Mutations in a nanobody directed at leucine--tRNA ligase

The starting design was a 116-residue nanobody modelled against leucine--tRNA ligase from an Oscillospiraceae bacterium, possibly a single domain of that enzyme. All structures and binding outcomes described here were computed, not measured.

Target sequence: MTGKMACQNDWPSFDETKTAAATVEMAVQVGGKLKGTVILPADCDEETVKSAALKVEKVQKAAEGMQIVKTIYIKNRLINLIVKPQ

Starting nanobody: QVQLVESGGGLVRTGGSLRLSCAASGSISGIASAKWYRQAPGLQREWIATIYIEGYIEYASSVEGRFTGSRENEETVYLYLNNLEPEDTAVYYCEVNLEFSEDSYWGQGTQVTVSS

The two are predicted to dock like this:
């Protein structure tokens, strides 16, 4: 992804518009356990997906009192936040 | 329906090795994590390792350096038990978490017995 675009969110410059329909549902996990999903444009970078994942209520609850020690991101598939007690 | 098959337990002498296997079947998403536990008679279940989808592995200090996890594919993980001691005698359990399910799945356990 270029530095200013986090996801492929723009349409082509002519009437070829099919890429904007490309969204993906990604699993959001804490400690390898599903806590929710996010629906985002395809090919988002890790930072964008992590920001969206941290807004999921069950993720916030699972991370309460925890620190994130590793983030595992597989593009268009899942993000997993590995946590340990603070 | 998801079924979890654990295998590889058995009787081994002190210093021996075993390979435990945890395989999920049923057509759902692949294993997001497989967590290994063990429980000896009269003791609490002890977490010993977690194997994540991309190969990252966490170990409990009690097995550090002797046990090694690996991921064979999206449905199967292994736990290699090396330099086994009698205190490693326990039923070993695998807890599997799938990518798109909030449920956890557990096997019936596989007995590991280490003789002197």
């Amino acid at each position: 992804m270029t530095g200013k675009m986090a996801c492929q969110n723009d349409w082509p410059s002519f009437d070829e518009t099919k890429t904007a329909a490309a969204t993906v549902e990604m699993a959001v996990q804490v400690g390898g356990k599903l806590k929710g999903t996010v629906i985002l444009p395809a090919d988002c970078d890790e930072e964008t997906v992590k920001s969206a994942a941290l807004k999921v209520e069950k993720v916030q609850k699972a991370a309460e009192g925890m620190q994130i020690v590793k983030t595992i991101y597989i593009k268009n598939r899942l993000i997993n936040l590995i946590v340990k007690p603070q | 329906q998801v079924q979890l098959v654990e295998s590889g337990g058995g009787l081994v002498r002190t210093g021996g090795s075993l390979r435990l296997s945890c395989a999920a079947s049923g057509s759902i998403s692949g294993i997001a994590s497989a967590k290994w536990y063990r429980q000896a008679p009269g003791l609490q279940r002890e977490w010993i390792a977690t194997i994540y989808i991309e190969g990252y592995i966490e170990y409990a200090s009690s097995v550090e350096g002797r046990f090694t996890g690996s991921r064979e594919n999206e449905e199967t993980v292994y736990l290699y038990l090396n330099n086994l001691e009698p205190e490693d005698t326990a039923v070993y359990y695998c807890e599997v978490n799938l990518e798109f399910s909030e449920d956890s799945y557990w096997g019936q356990g596989t007995q590991v017995t280490v003789s002197s």

Residues are numbered sequentially along each chain, without an antibody numbering scheme. The nanobody lay across the target's strands and the loop at Gly31 and Gly32, whose backbone accepted or shared hydrogen bonds with Lys35 and Ser33 of CDR1. In CDR2, Tyr52, Ile53, Glu54 and Tyr56 covered a hydrophobic patch formed by the target's Ile72, Ile74, Leu78 and Ile82, while Phe100 of CDR3 rested on target residues 25 to 27 and Thr37. The binder's Glu74 and Glu99 formed salt bridges with the target's Arg77, Glu95 with Lys33, and Glu102 with Lys58. Each variant was made from the best design so far, called the working design.

1. N97Y, S101D and S104G together were predicted to be harmless but no improvement, and were not kept. Tyr97 lay against the target's Lys33 as asparagine had, and Asp101, like serine, only grazed target Leu34. Gly104 gave up a faint contact with Lys33, and the binder's Glu95 lost its salt bridge to that lysine without evident net cost.

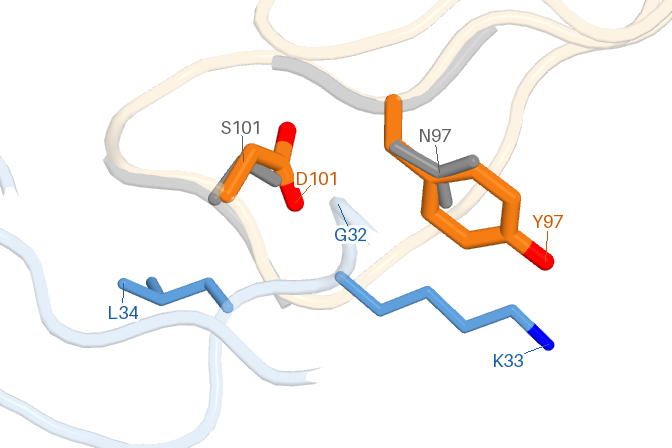
N97Y and S101D near the target's Gly32, Lys33 and Leu34, with old side chains in gray, new ones in orange and target residues in blue. Dashes in these pictures mark polar contacts in a single prediction; the discussion ignores those that don't recur across predictions.

2. With G30M and A34S, the variant scored above the start and became the working design. Met30 just reached the target's Arg77, where glycine had made no lasting contact, and position 34 stayed off the target. So light a touch hardly explained the gain, and neither mutation could be credited alone.

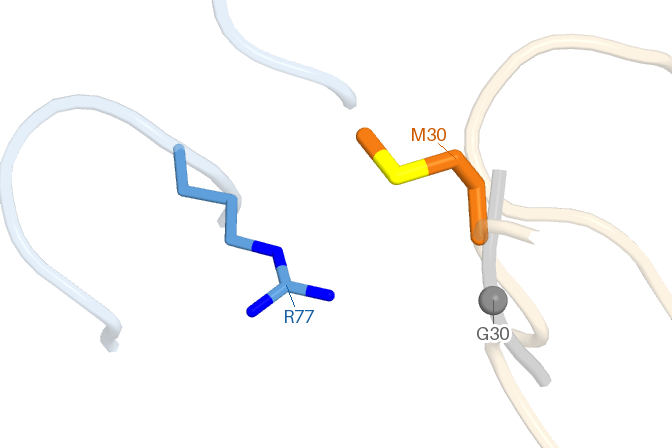
G30M beside the target's Arg77.

3. The combination of A32P, L98S and S101Y was far less likely to bind, by the model. The original residues had only brushed the target, Ala32 at Gln29 and Gly32 and the other two at Leu34, yet the variant could not be placed reliably. Proline may have distorted CDR1, although either CDR3 mutation could have contributed.

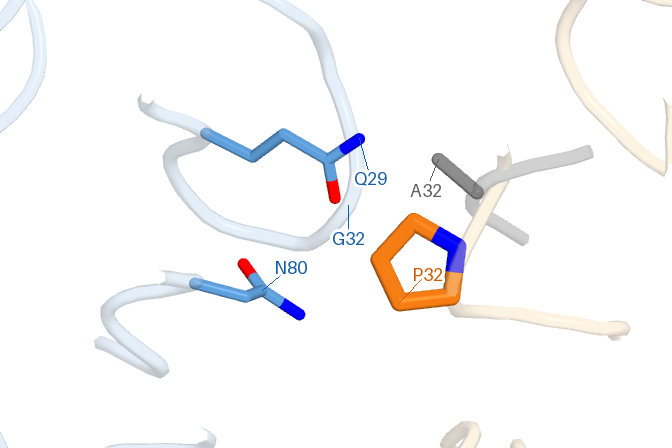
A32P near the target's Gln29, Gly32 and Asn80.

4. M30E, A32N and E102K made predicted binding much weaker. No dependable complex emerged. The binder's Glu102 had lain on the target's Leu34 and paired with Lys58, so a lysine there would plausibly have turned attraction into repulsion. The two CDR1 mutations could not be ruled out as causes.

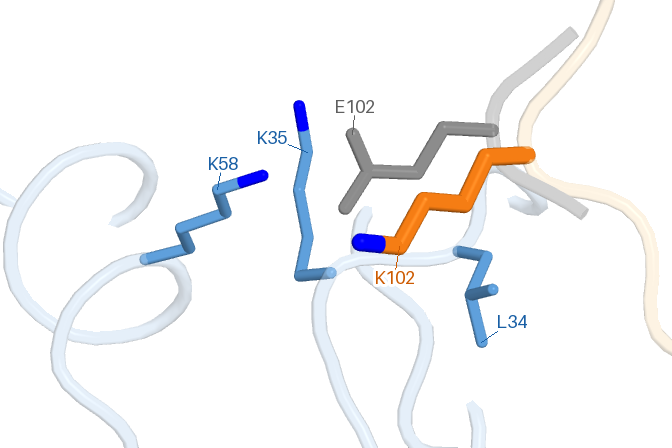
E102K, overlaid on the earlier design's pose, with the target's Leu34, Lys35 and Lys58.

5. A variant carrying A32L, E54T and S101N scored far below the working design. Leu32 made fuller contact than alanine, against the target's Gln29 and Leu78, but the binder's Ser33 came away from Gly32 and its Glu99 from Leu78, suggesting crowding. Thr54 kept only a trace of glutamate's contact with target Ile72 and Ile74, and Asn101 remained peripheral.

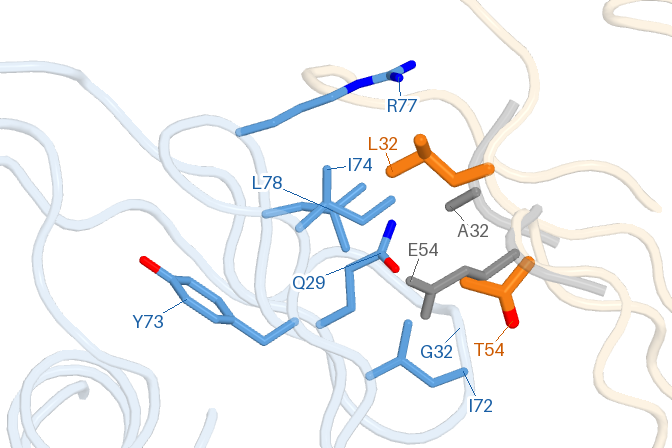
E54T and A32L with the target's Gln29, Ile72, Ile74 and Leu78.

6. Y52N, I53D and E99L were jointly predicted to be very harmful. The model found no convincing arrangement for the complex. Tyr52 had spanned the target's glycine loop, Ile72, Asn80 and Ile82, and shrinking it while placing a charge near Ile74 and Leu78 probably spoiled the hydrophobic fit. Glu99's salt bridge to target Arg77 was removed at the same time.

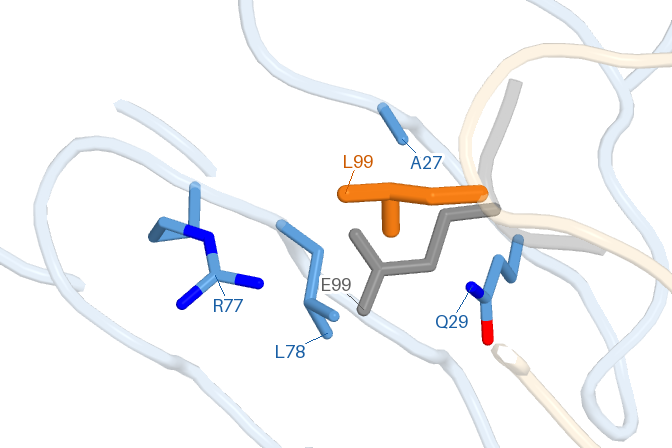
E99L near the target's Gln29, Arg77 and Leu78.

7. Predicted binding was stronger with A32T, I53V and S101D, and all three were carried forward. Where alanine had hardly engaged, Thr32 packed against the target's Gln29 and hydrogen-bonded to both that residue and the Gly32 backbone. Val53 settled on target Ile74, while Asp101 stayed marginal. The binder's Met30 now rested on Arg77 and the backbone of its Glu99 bonded to Gln29, although its Ser33 lost the bond to Gly32.

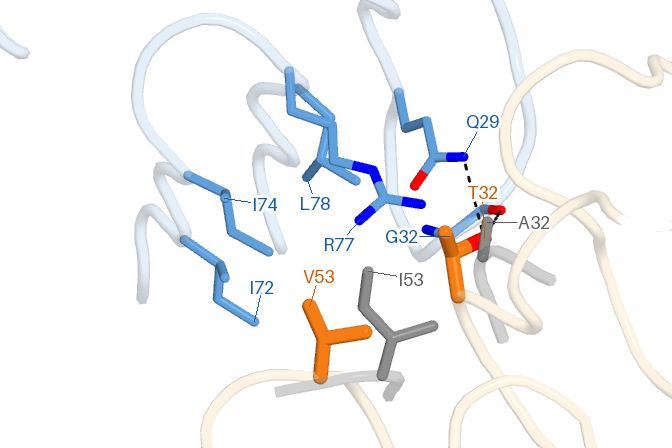
A32T and I53V with the target's Gln29, Gly32, Ile74 and Leu78.

8. M30G, T32G and D101S left the nanobody less likely to bind, by the model. The glycines surrendered Met30's contact with the target's Arg77 and Thr32's hydrogen bonds, and the binder's Glu99 backbone lost its bond to Gln29. Binder Ser33 regained its hold on target Gly32, apparently without making up the difference. Position 101 still only skimmed Leu34.

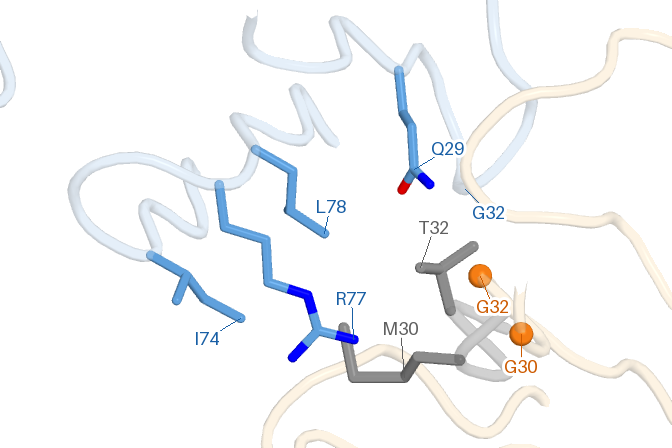
T32G and M30G near the target's Gln29, Gly32 and Arg77.

9. The pair E54G and E99V scored level with the working design, which was retained. Gly54 abandoned the target's Ile72 and Ile74. Val99 lost contact with Arg77, including the salt bridge, but kept Leu78 and the backbone bond to Gln29. New packing by the binder's Val53 on Leu78 and Phe100 on Glu25 may have offset these losses.

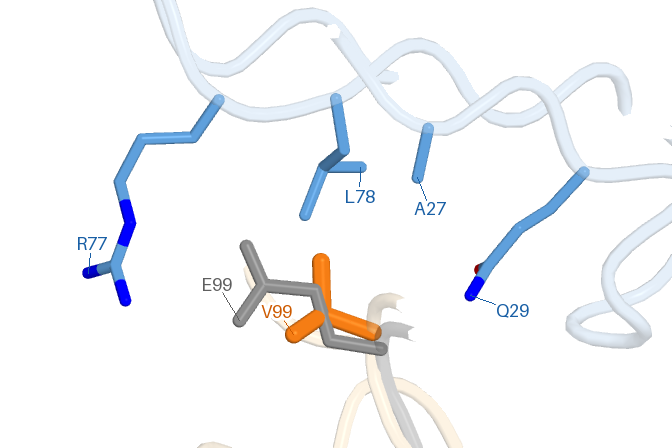
E99V with the target's Gln29, Arg77 and Leu78.

10. When M30G, E54G and L98F were combined, predicted binding was far weaker. The variant had no trustworthy placement. The glycines removed side chains that had covered the target's Arg77, Ile72 and Ile74, and phenylalanine added bulk where leucine had scarcely met Gln29. Each glycine had appeared before without such a collapse, which pointed to Phe98 or the accumulated losses.

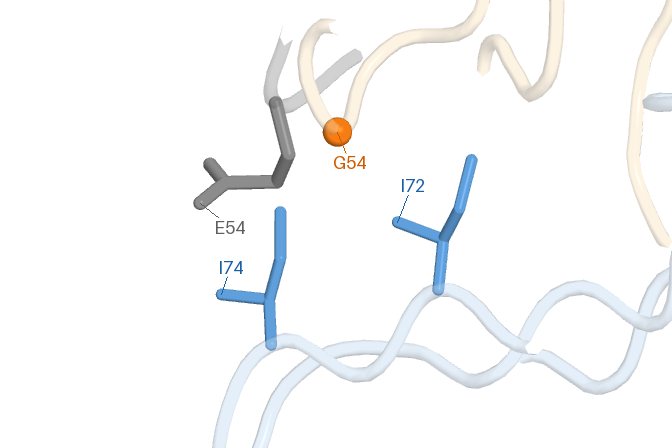
E54G, overlaid on the earlier design's pose, with the target's Ile72 and Ile74.

11. E58Y alone was predicted to be harmful. The binder's Glu58 had formed a salt bridge with the target's Lys84, whereas tyrosine leaned on Ile82. The charge pair was apparently worth more here than added hydrophobic contact.

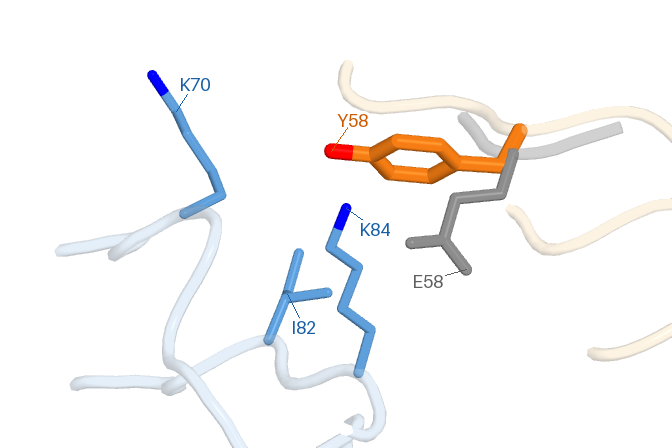
E58Y near the target's Lys70, Ile82 and Lys84.

12. Introducing M30F and S104F gave a variant that scored below the working design. Phe30 extended methionine's contact with the target's Arg77 to Ile74 and Leu78, but the binder's Glu99 lost Leu78, perhaps displaced by the ring. Phe104 found no stable partner where serine had grazed target Lys33. Either aromatic residue could have been responsible.

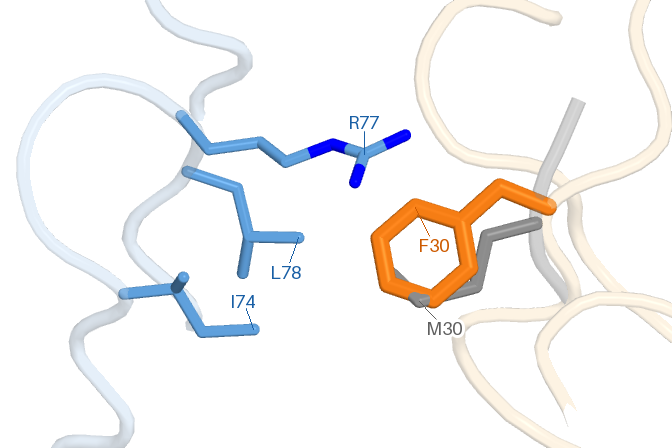
M30F with the target's Ile74, Arg77 and Leu78.

13. E54L with D101S left predicted binding essentially unchanged and was not adopted. Leu54 covered the target's Ile72 and Ile74 just as glutamate had, suggesting that the charge mattered little there, and Ser101 stayed at the edge of Leu34. Target Lys33 gained a hydrogen bond from the binder's Ser104 but lost contact with its Asn97.

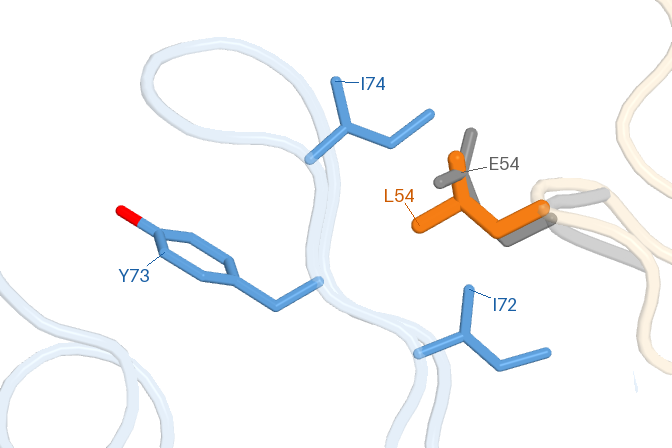
E54L against the target's Ile72 and Ile74.

14. The shortening mutation E99D was predicted to be harmless, with no gain, so glutamate stayed. Aspartate preserved the salt bridge to the target's Arg77 and the backbone bond to Gln29 but no longer packed against Arg77 or Leu78. A new backbone bond from the binder's Leu98 to Gln29, and contact of its Phe100 with Glu25, may have compensated.

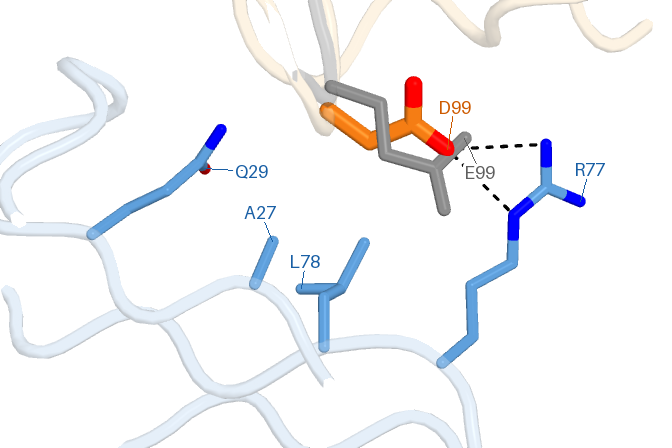
E99D near the target's Gln29, Arg77 and Leu78.

15. Reverting one position with T32A weakened predicted binding. Alanine could not reproduce threonine's hydrogen bonds to the target's Gln29 and Gly32. The binder's Met30, Asn97 and Glu99 also lost their respective contacts with Arg77, Gly32 and Gln29, while its Ser33 returned to Gly32. This isolated a benefit of Thr32, which seemed to organize its neighbors as well.

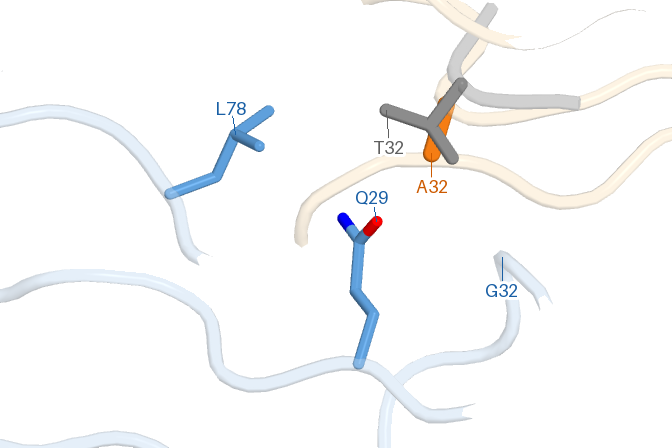
T32A with the target's Gln29, Gly32 and Leu78.

16. S33L made the design much less likely to bind, by the model. Serine had only skirted the target's Gly31 and Gly32. Leucine pressed on Gly32, while the binder's Lys35 lost its hydrogen bond to the Gly31 backbone and its Asn97 lost Gly32. The larger side chain probably held the loop away from these partners.

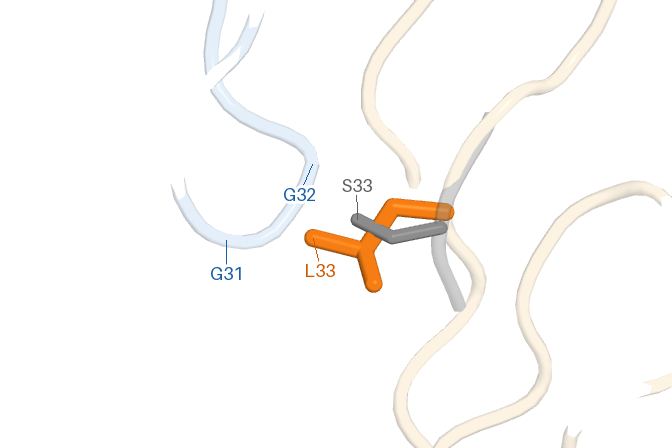
S33L beside the target's Gly31 and Gly32.

17. The single mutation M30D scored far below the working design. Methionine had lain along the target's Arg77, and with aspartate the complex could not be modelled with any certainty, despite the opportunity for a salt bridge. Together with the earlier Glu30 variant, this suggested that acid was poorly tolerated here, although the contacts did not show why.

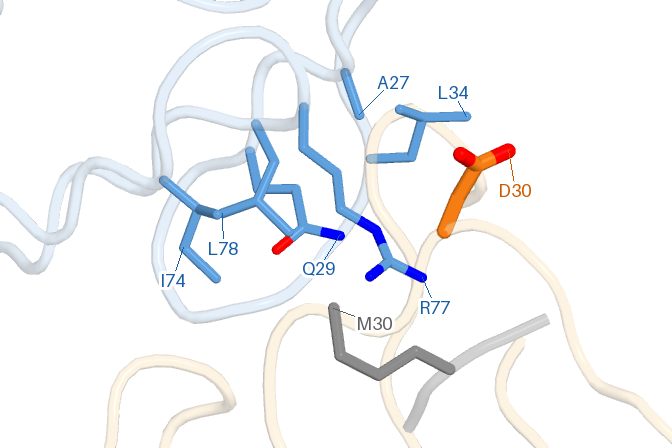
M30D, overlaid on the earlier design's pose, near the target's Ile74, Arg77 and Leu78.

18. Taken together, T32S, N97D and F100K were predicted to be harmful. Ser32 kept the bond to the target's Gly32 backbone but not to Gln29, which also lost its bond to the binder's Glu99 backbone. Asp97 preserved asparagine's contacts. Lys100 left the surface that phenylalanine had covered at target Met26, Ala27 and Thr37, merely brushing Leu34. The losses at positions 32 and 100 were both plausible causes.

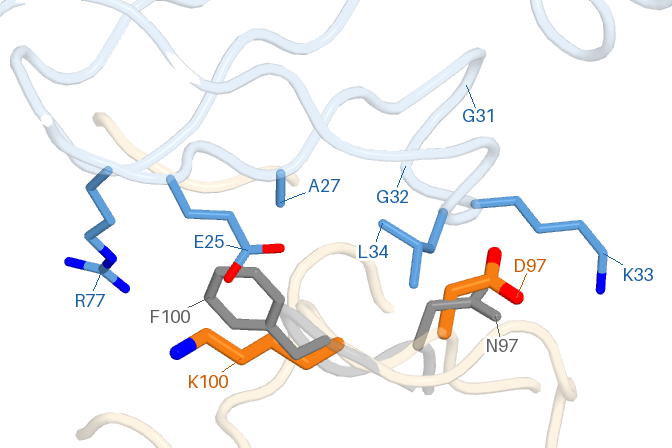
F100K and N97D with the target's Ala27, Gly32, Lys33 and Leu34.

19. E99I strengthened predicted binding and was kept. Isoleucine gave up the salt bridge to the target's Arg77 but maintained packing on Arg77 and Leu78 and the backbone bond to Gln29. The binder's Thr32 gained contact with Leu78, Phe100 with Glu25, and Ser104 a hydrogen bond to Lys33. A nonpolar side chain that reached both Leu78 and the arginine's aliphatic stem seemed to suit this site better than a charge.

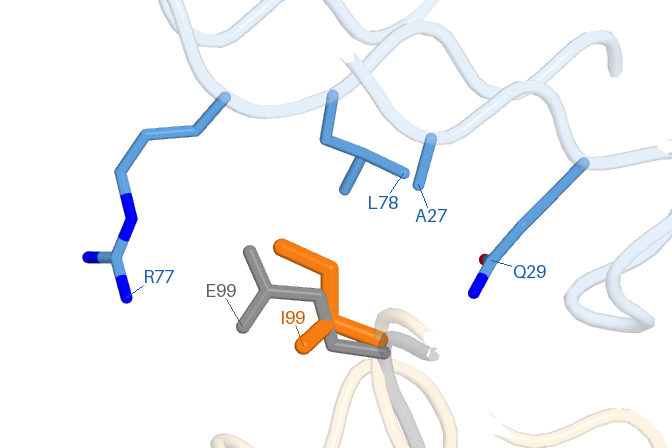
E99I with the target's Gln29, Arg77 and Leu78.

This variant was the best overall. It carried G30M, A32T, A34S, I53V, E99I and S101D, scored far above the start and had a confidently predicted interface.

Final nanobody: QVQLVESGGGLVRTGGSLRLSCAASGSISMITSSKWYRQAPGLQREWIATIYVEGYIEYASSVEGRFTGSRENEETVYLYLNNLEPEDTAVYYCEVNLIFDEDSYWGQGTQVTVSS

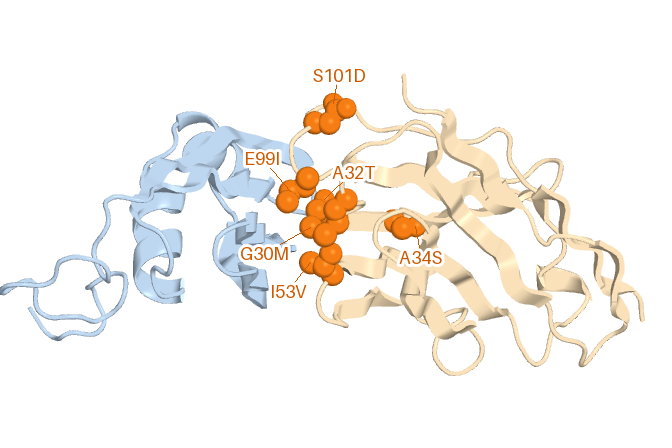
The final complex, with the target in pale blue, the binder in pale orange and side chains that differ from the start as orange spheres.

The predictions favored a binder that covered the target's hydrophobic strands while hydrogen-bonding to Gln29 and the glycine loop. The clearest preferences were threonine at binder position 32 to engage Gln29, a small residue at 33 that left Lys35 free to reach target Gly31, isoleucine at 99 against Arg77 and Leu78, and an acid at 58 facing Lys84. Methionine at 30, the aromatic residues at 52, 56 and 100, and the salt bridge from Glu102 to target Lys58 also carried the modelled interface, although their individual contributions were less firmly established. Position 54 accepted glutamate or leucine, and position 101 serine or aspartate. The predictions disfavored acid at 30, bulk at 33 and loss of the threonine at 32. Less certainly, because the mutations came in combination, they also disfavored bulk at 32, small polar replacements at 52 and 53, and lysine at 100 or 102.